Student: The target is a rhodanese domain-containing protein from Enterococcus, possibly just one domain of it.

Target sequence: MRSMNVQDFQAIVGQKEVVILDIRDKGAFEEFHLPNAISMPTTSLPNRLHELDKETTYYVLSHSGRRSDIIAQFLNNEGFNAYHIIGGMKAFRQLAA

The starting binder is a nanobody: EVKLVESGGGLVQPGGSLRLSCAASGSISNYLIVGWYRQTPGKQRDLVADIYPNGDTEYGDSVKGRFTISRDNTKNTVYLQMNSLKPEDTAVYYCYGLSPNLKIYWGQGTQVTVSS

The two are predicted to dock like this:
């Protein structure tokens, strides 16, 4: 199981080596996104897999954690290194409030 | 390879209801995500609703509480029940599916117009 709760995620957000794969819709990303985040919406991700590299660990972030659970599992099955952020941006924002 | 065909769009007055259907040409029961997006002219597509294999659902904030997604796997059909419609819901509604091998399929869209 490759997942991370938002408390542990908050502790690493902003570190140079932390790469966030933000799979929310582009509009949500443009309104607000975390440092070191790459915008790759779920609906465009299938055509953009070649942009990802198998040496990098990606922290997959969705709105609620549902899409990122699915996408992170797929990426790991394809040989990438991916963690799903439990509860997504919604849980992260509630923690910071 | 699956084809998705939407139906049920049309003109409705504010406060009215519509039920959209999305018929798939083959099985979508093992798809990772099935759902609906909508698009207004000049804007990007916005998430309306997702339904997952275990039956869980997720909705866009502007439609939560008014719209309900459901599916009938025996008919390979996804539904969107739209209640309490507002002029802001006017859009082309697209059915979509994300297959187990991470391919995305879109329908051609159905127009929904909410106007008095």
């Amino acid at each position: 199981m490759r997942s991370m709760n938002v408390q542990d995620f908050q502790a690493i957000v902003g570190q140079k080596e932390v790469v966030i794969l933000d799979i929310r819709d582009k509009g949500a990303f443009e309104e607000f996104h975390l440092p070191n985040a790459i915008s790759m919406p779920t609906t465009s991700l299938p055509n953009r897999l070649h942009e990802l590299d198998k040496e990098t660990t990606y922290y997959v972030l969705s709105h609620s954690g549902r899409r990122s659970d699915i996408i992170a599992q797929f990426l790991n099955n394809e040989g990438f290194n991916a963690y799903h952020i439990i509860g997504g941006m919604k849980a992260f924002r509630q923690l910071a409030a | 390879e699956v084809k998705l065909v939407e139906s049920g769009g049309g003109l409705v007055q504010p406060g009215g209801s519509l039920r959209l259907s999305c018929a798939a040409s083959g099985s979508i029961s093992n798809y990772l995500i099935v759902g609906w997006y909508r698009q207004t002219p000049g804007k990007q597509r916005d998430l309306v609703a997702d339904i997952y294999p275990n039956g869980d659902t997720e909705y866009g904030d502007s439609v939560k509480g008014r719209f309900t997604i459901s599916r009938d796997n025996t008919k390979n059909t996804v539904y969107l029940q739209m209640n309490s419609l507002k002029p802001e819901d006017t859009a082309v509604y697209y059915c979509y599916g994300l297959s187990p091998n991470l391919k995305i399929y879109w329908g051609q869209g159905t127009q929904v117009t909410v106007s008095s």

With each chain numbered sequentially, where is the site?

Tutor: Mostly on helices bearing the target's T43, P46, R66, R67, I70 and F74, with D25, H63 and S64 in loops. All structures and binding outcomes here are predicted, not measured.

Student: The first round makes binder changes D50→N, Y52→R and E58→A. D50 forms a salt bridge with target R67, Y52 rests against R66 and I70, and E58 hydrogen-bonds to S64. Is predicted binding stronger or weaker?

Tutor: Much weaker, with no reliable pose. Removing two acids and adding a positive charge probably suits the target's arginines poorly.

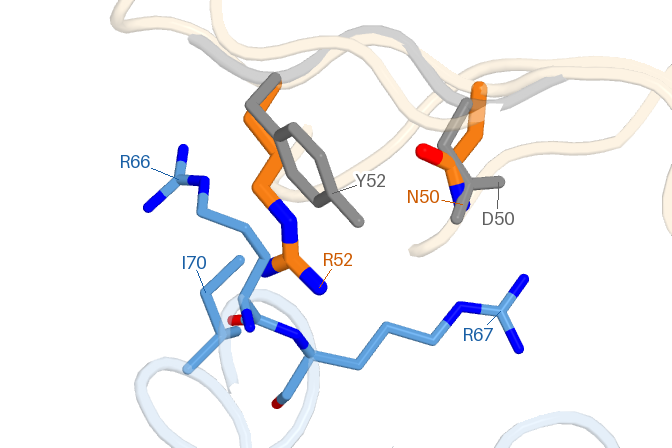
Y52→R and D50→N near target R66, R67 and I70, overlaid on the earlier pose, with old side chains gray, new ones orange and target residues blue. In every panel, a dashed line is a polar contact in that particular model; the text goes by what most predictions agree on, which may be fewer bonds.

Student: Y96, in CDR3, hydrogen-bonds to target R67. What does Y96→D do to predicted affinity?

Tutor: It falls sharply, and the pose becomes uncertain. Aspartate could complement arginine, but may be too short to replace the ring.

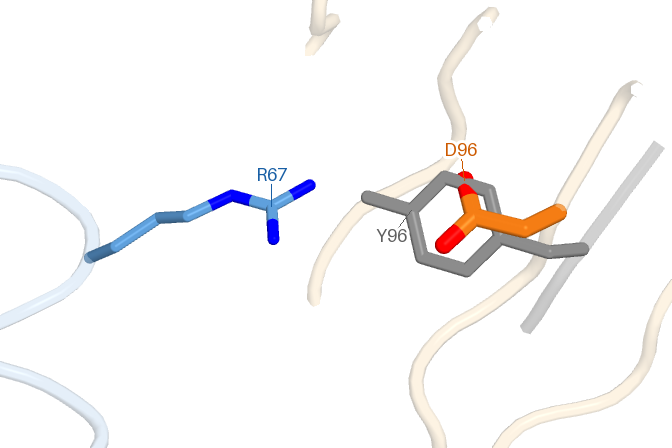
Y96→D beside target R67.

Student: L98 grazes target T42, P46 and I71. How does L98→M stack up against the running best?

Tutor: Far behind in predicted binding, without a dependable pose. Such light contacts don't explain the loss.

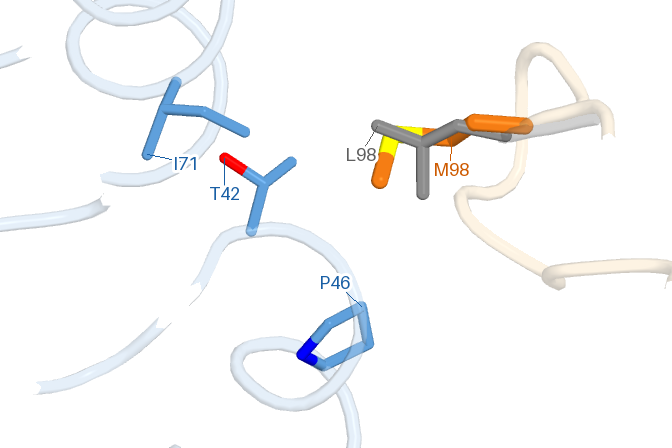
L98→M near target T42, P46 and I71.

Student: Take L98→I, P100→Y and I104→N. P100 brushes target F74, and I104 lies against T43 and P46. Does predicted binding go down?

Tutor: Yes, steeply, and no convincing pose emerges. Position 98 may be sensitive to shape, but the three effects can't be separated.

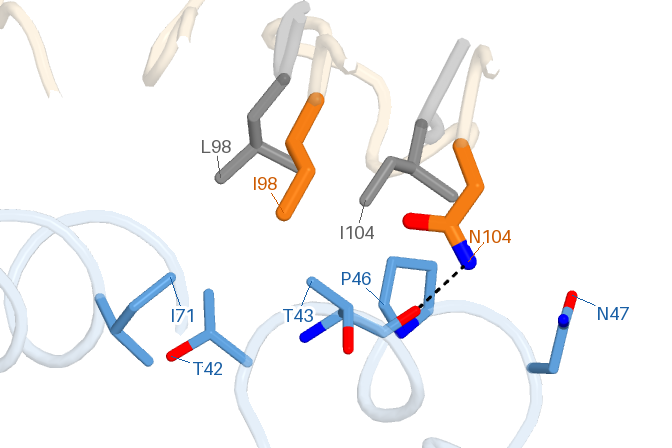
I104→N and L98→I near target T42, T43, P46 and I71.

Student: L32 sits against target I70. Do L32→A, P100→R and I104→Q, the latter two facing F74 and T43/P46, leave predicted binding unchanged?

Tutor: No, it goes up, and this becomes the running best. A32 still meets I70, R100 only skims F74, and Q104 keeps its packing while hydrogen-bonding to T43's backbone. That bond may help, though no change is isolated. Elsewhere, binder I33 gains contact with I70, Y96 trades its R67 bond for packing on T43, and Y37 leaves target D25, which binder D46 now approaches.

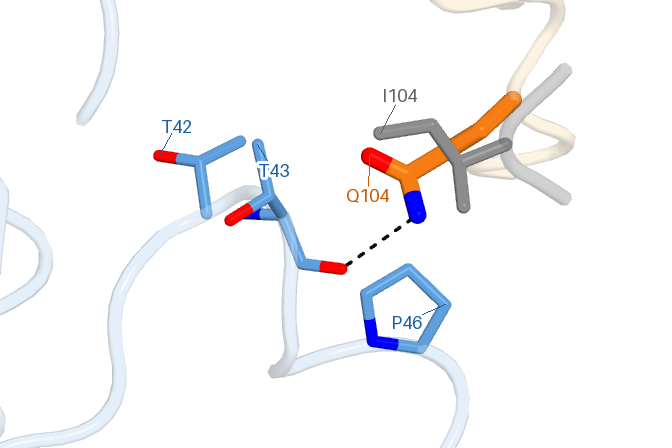
I104→Q beside target T42, T43 and P46.

Student: From there, consider Y52→I, D56→N and N101→L. Y52 covers target R66 and I70, D56 salt-bridges R66, and N101 grazes F74. Stronger or weaker?

Tutor: Far weaker in the prediction, with no trustworthy pose. Losing both a ring and a charge beside R66 is a plausible cause.

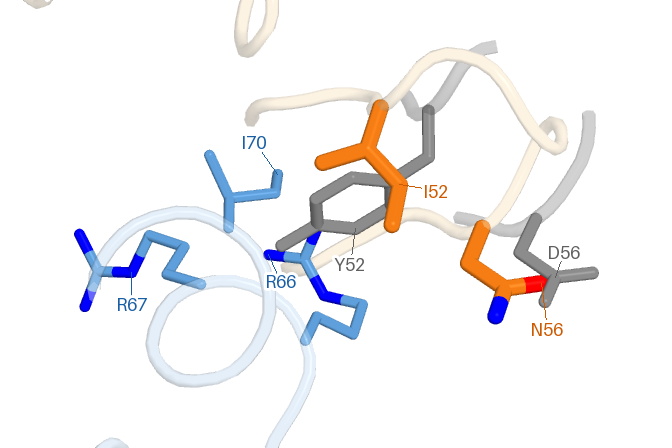
Y52→I and D56→N near target R66, R67 and I70.

Student: How does predicted affinity respond to D56→T, Y96→L and L102→V? D56 pairs with target R66, Y96 contacts T43, and L102 nestles against P46, I71 and F74.

Tutor: It drops a long way. T56 touches R66 without the salt bridge, L96 hardly reaches T43, and V102 keeps its partners. Binder L47 also loses R67, and Q104 loses P46, suggesting generally looser packing.

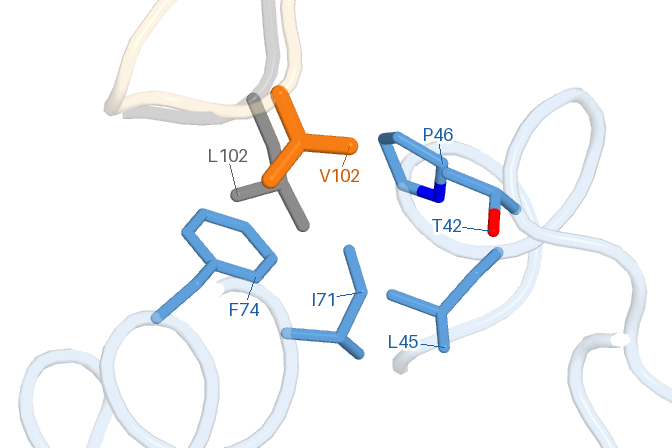
L102→V among target P46, I71 and F74.

Student: How do D56→L, Y96→G and L98→F compare with the running best? The old residues meet target R66, T43 and, faintly, T42.

Tutor: Far behind in modelled binding. L56 keeps only packing with R66, and G96 has no stable contact. F98 presses on T42 and T43, but binder Y37 loses T43, L47 loses R67 and Q104 loses P46. The new ring apparently can't make up for what is lost.

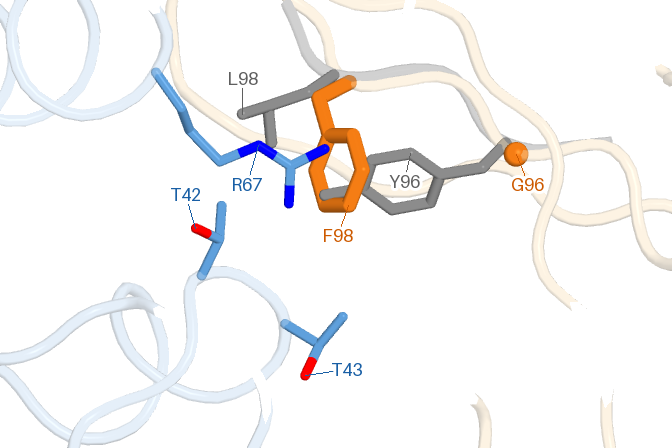
L98→F and Y96→G near target T42, T43 and R67.

Student: I33 lies against target R67 and I70, E58 touches H63 and bonds to S64, and R100 skims F74. With I33→Q, E58→Q and R100→F, does predicted binding drop?

Tutor: Yes, heavily, leaving the pose unresolved. A polar group against I70, or one less acid near the arginines, could be responsible.

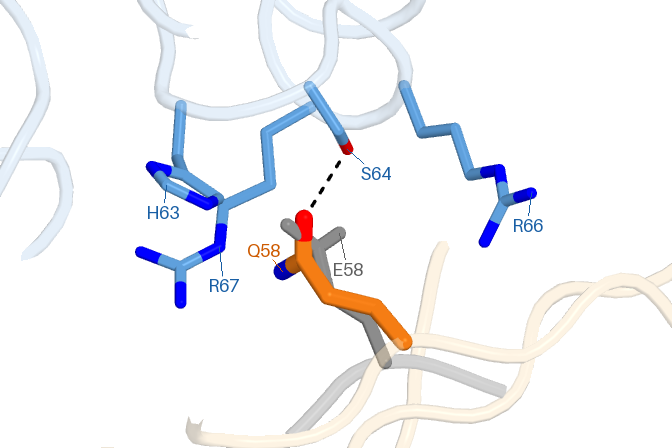
E58→Q near target H63, S64, R66 and R67.

Student: D50 pairs with target R67, Y96 meets T43, and L102 contacts P46, I71 and F74. Is predicted binding unchanged by D50→L, Y96→F and L102→Y?

Tutor: No, it falls greatly, with no credible pose. Leucine can't balance R67's charge, and tyrosine may crowd the hydrophobic patch.

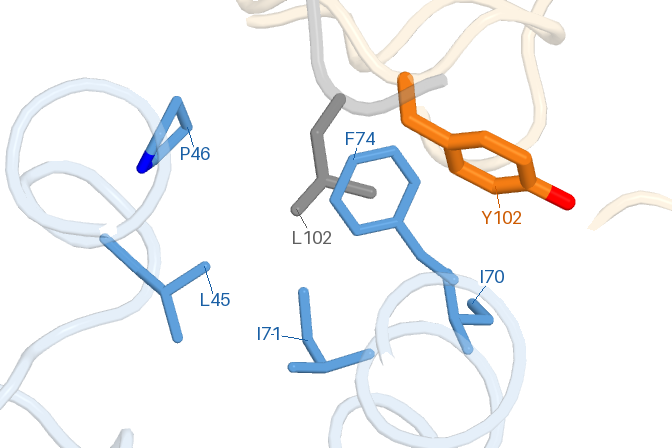
L102→Y, overlaid on the earlier pose, near target P46, I71 and F74.

Student: Would Y52→T, L98→H and R100→Y give a stronger or weaker binder? Y52 lies on target R66 and I70, while the others graze T42 and F74.

Tutor: Much weaker, as predicted, and its placement is uncertain. Threonine may cover too little surface, though either companion change could contribute.

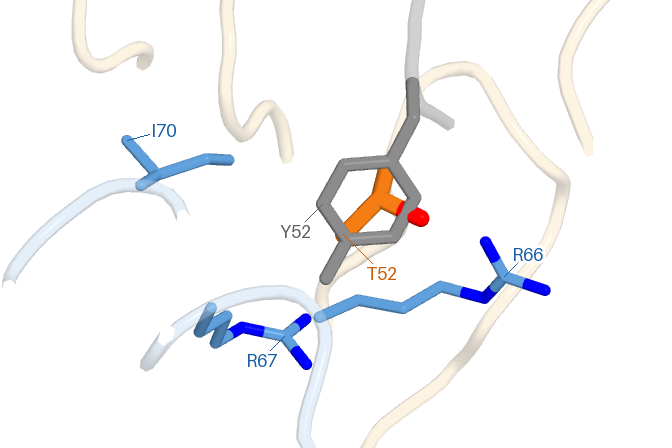
Y52→T beside target R66, R67 and I70.

Student: What happens to predicted affinity with Y52→V alone, at that same R66 and I70 contact?

Tutor: It plunges, and no firm pose remains. This isolates position 52: tyrosine's broad ring probably spans arginine and isoleucine in a way a small hydrophobic group cannot.

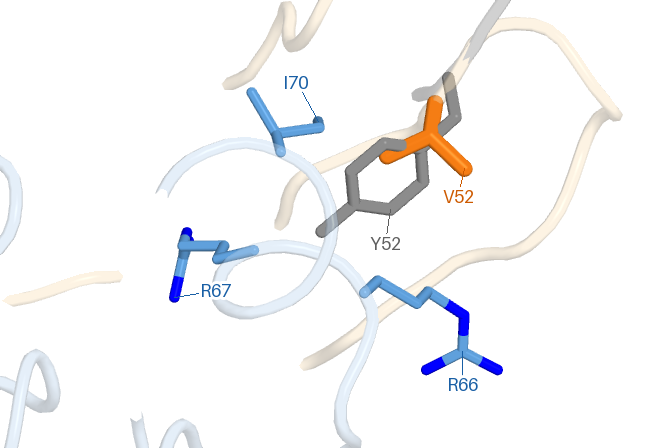
Y52→V beside target R66, R67 and I70.

Student: Y96 contacts target T43, N101 brushes F74, and Q104 bonds to T43's backbone and touches P46. Where do Y96→D, N101→L and Q104→Y stand against the running best?

Tutor: Far behind in predicted binding, lacking a reliable pose. Y96→D was already damaging alone and may account for this.

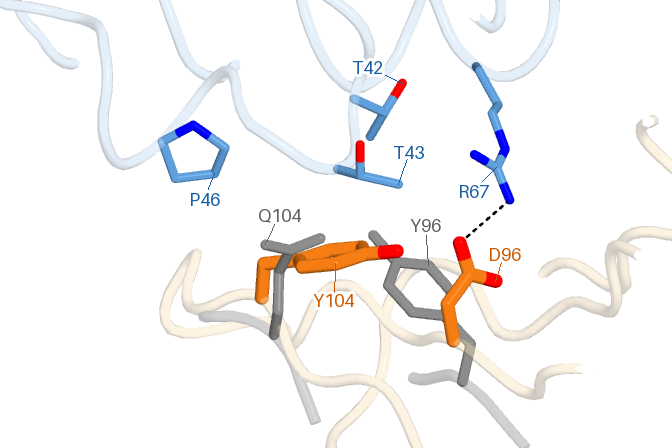
Q104→Y and Y96→D near target T43, P46 and R67.

Student: E58 touches target H63 and hydrogen-bonds to S64. If I introduce E58→D, does predicted binding go down?

Tutor: No, it rises, giving a new running best. D58 gives up H63, keeps the S64 bond and adds a salt bridge with R66. The shorter side chain seems to position the same charge better.

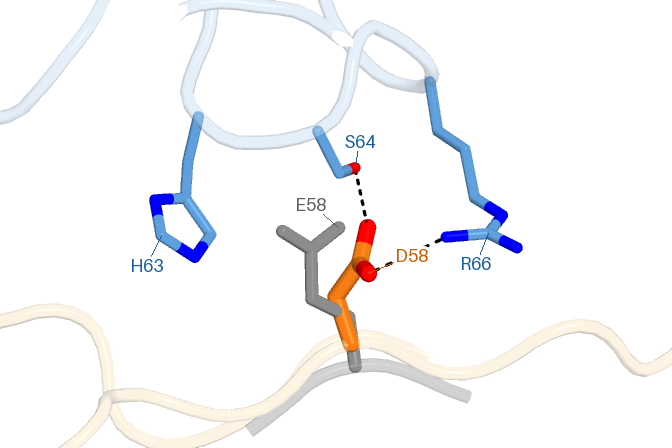
E58→D near target H63, S64 and R66.

Student: A32 meets target I70, N101 skims F74, and Q104 bonds to T43's backbone. Do A32→V, N101→D and Q104→L leave predicted binding unchanged?

Tutor: No, it goes down. V32 and D101 keep similar contacts, while L104 touches T43 but can't make the hydrogen bond, a possible cause. Binder Y37 and Y96 regain bonds to D25 and R67, but Q44 loses K26 and Y52 loses R67.

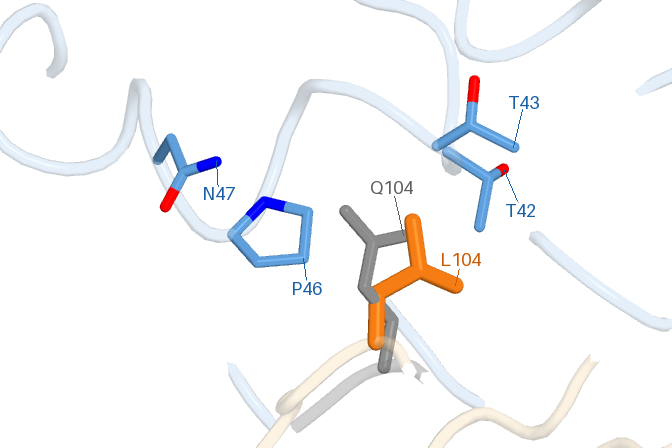
Q104→L near target T42, T43 and P46.

Student: D56 packs against target R66 and forms a salt bridge with it. Is D56→A stronger or weaker?

Tutor: Neither; predicted binding is comparable, so the running best stays. A56 retains the packing alone. With D58 also pairing with R66, this charge may be dispensable.

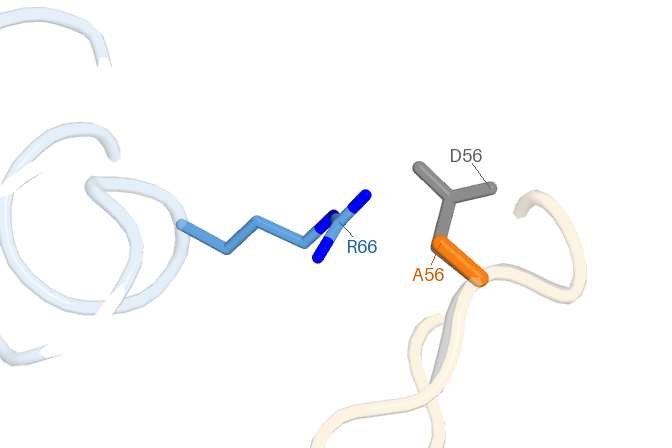
D56→A beside target R66.

Student: Which design is best overall?

Tutor: The one carrying L32→A, P100→R, I104→Q and E58→D. It has a confident modelled interface and far better predicted binding than the start.

Final sequence: EVKLVESGGGLVQPGGSLRLSCAASGSISNYAIVGWYRQTPGKQRDLVADIYPNGDTDYGDSVKGRFTISRDNTKNTVYLQMNSLKPEDTAVYYCYGLSRNLKQYWGQGTQVTVSS

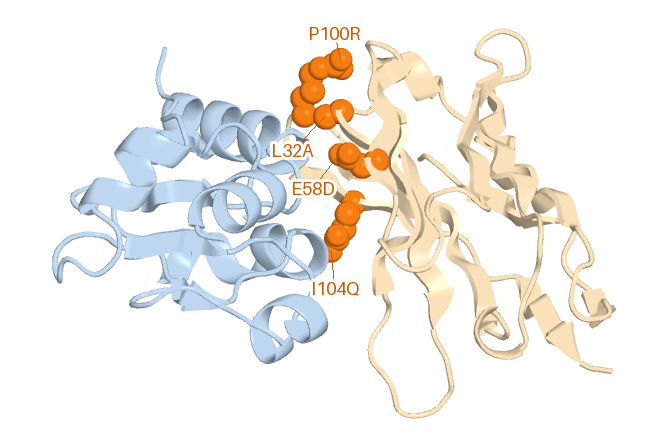
The final complex, with the target pale blue, the binder pale orange and side chains that differ from the start as orange spheres.

Student: So what does this target want from a binder?

Tutor: The predictions favor acids facing its arginines: binder D50 at R67 and the short D58 at R66 and S64, with D56's charge then optional. They favor tyrosine at 52 across R66, R67 and I70, tyrosine at 96 beside T43, and leucine at 98, despite its light contact.

With less certainty, since these only changed in groups, they favor hydrophobic I33 against I70, L102 against P46, I71 and F74, and Q104 bonding to T43's backbone. They argue against shrinking either tyrosine, swapping L98 even for methionine, or combinations that strip the charge from 50 or 58.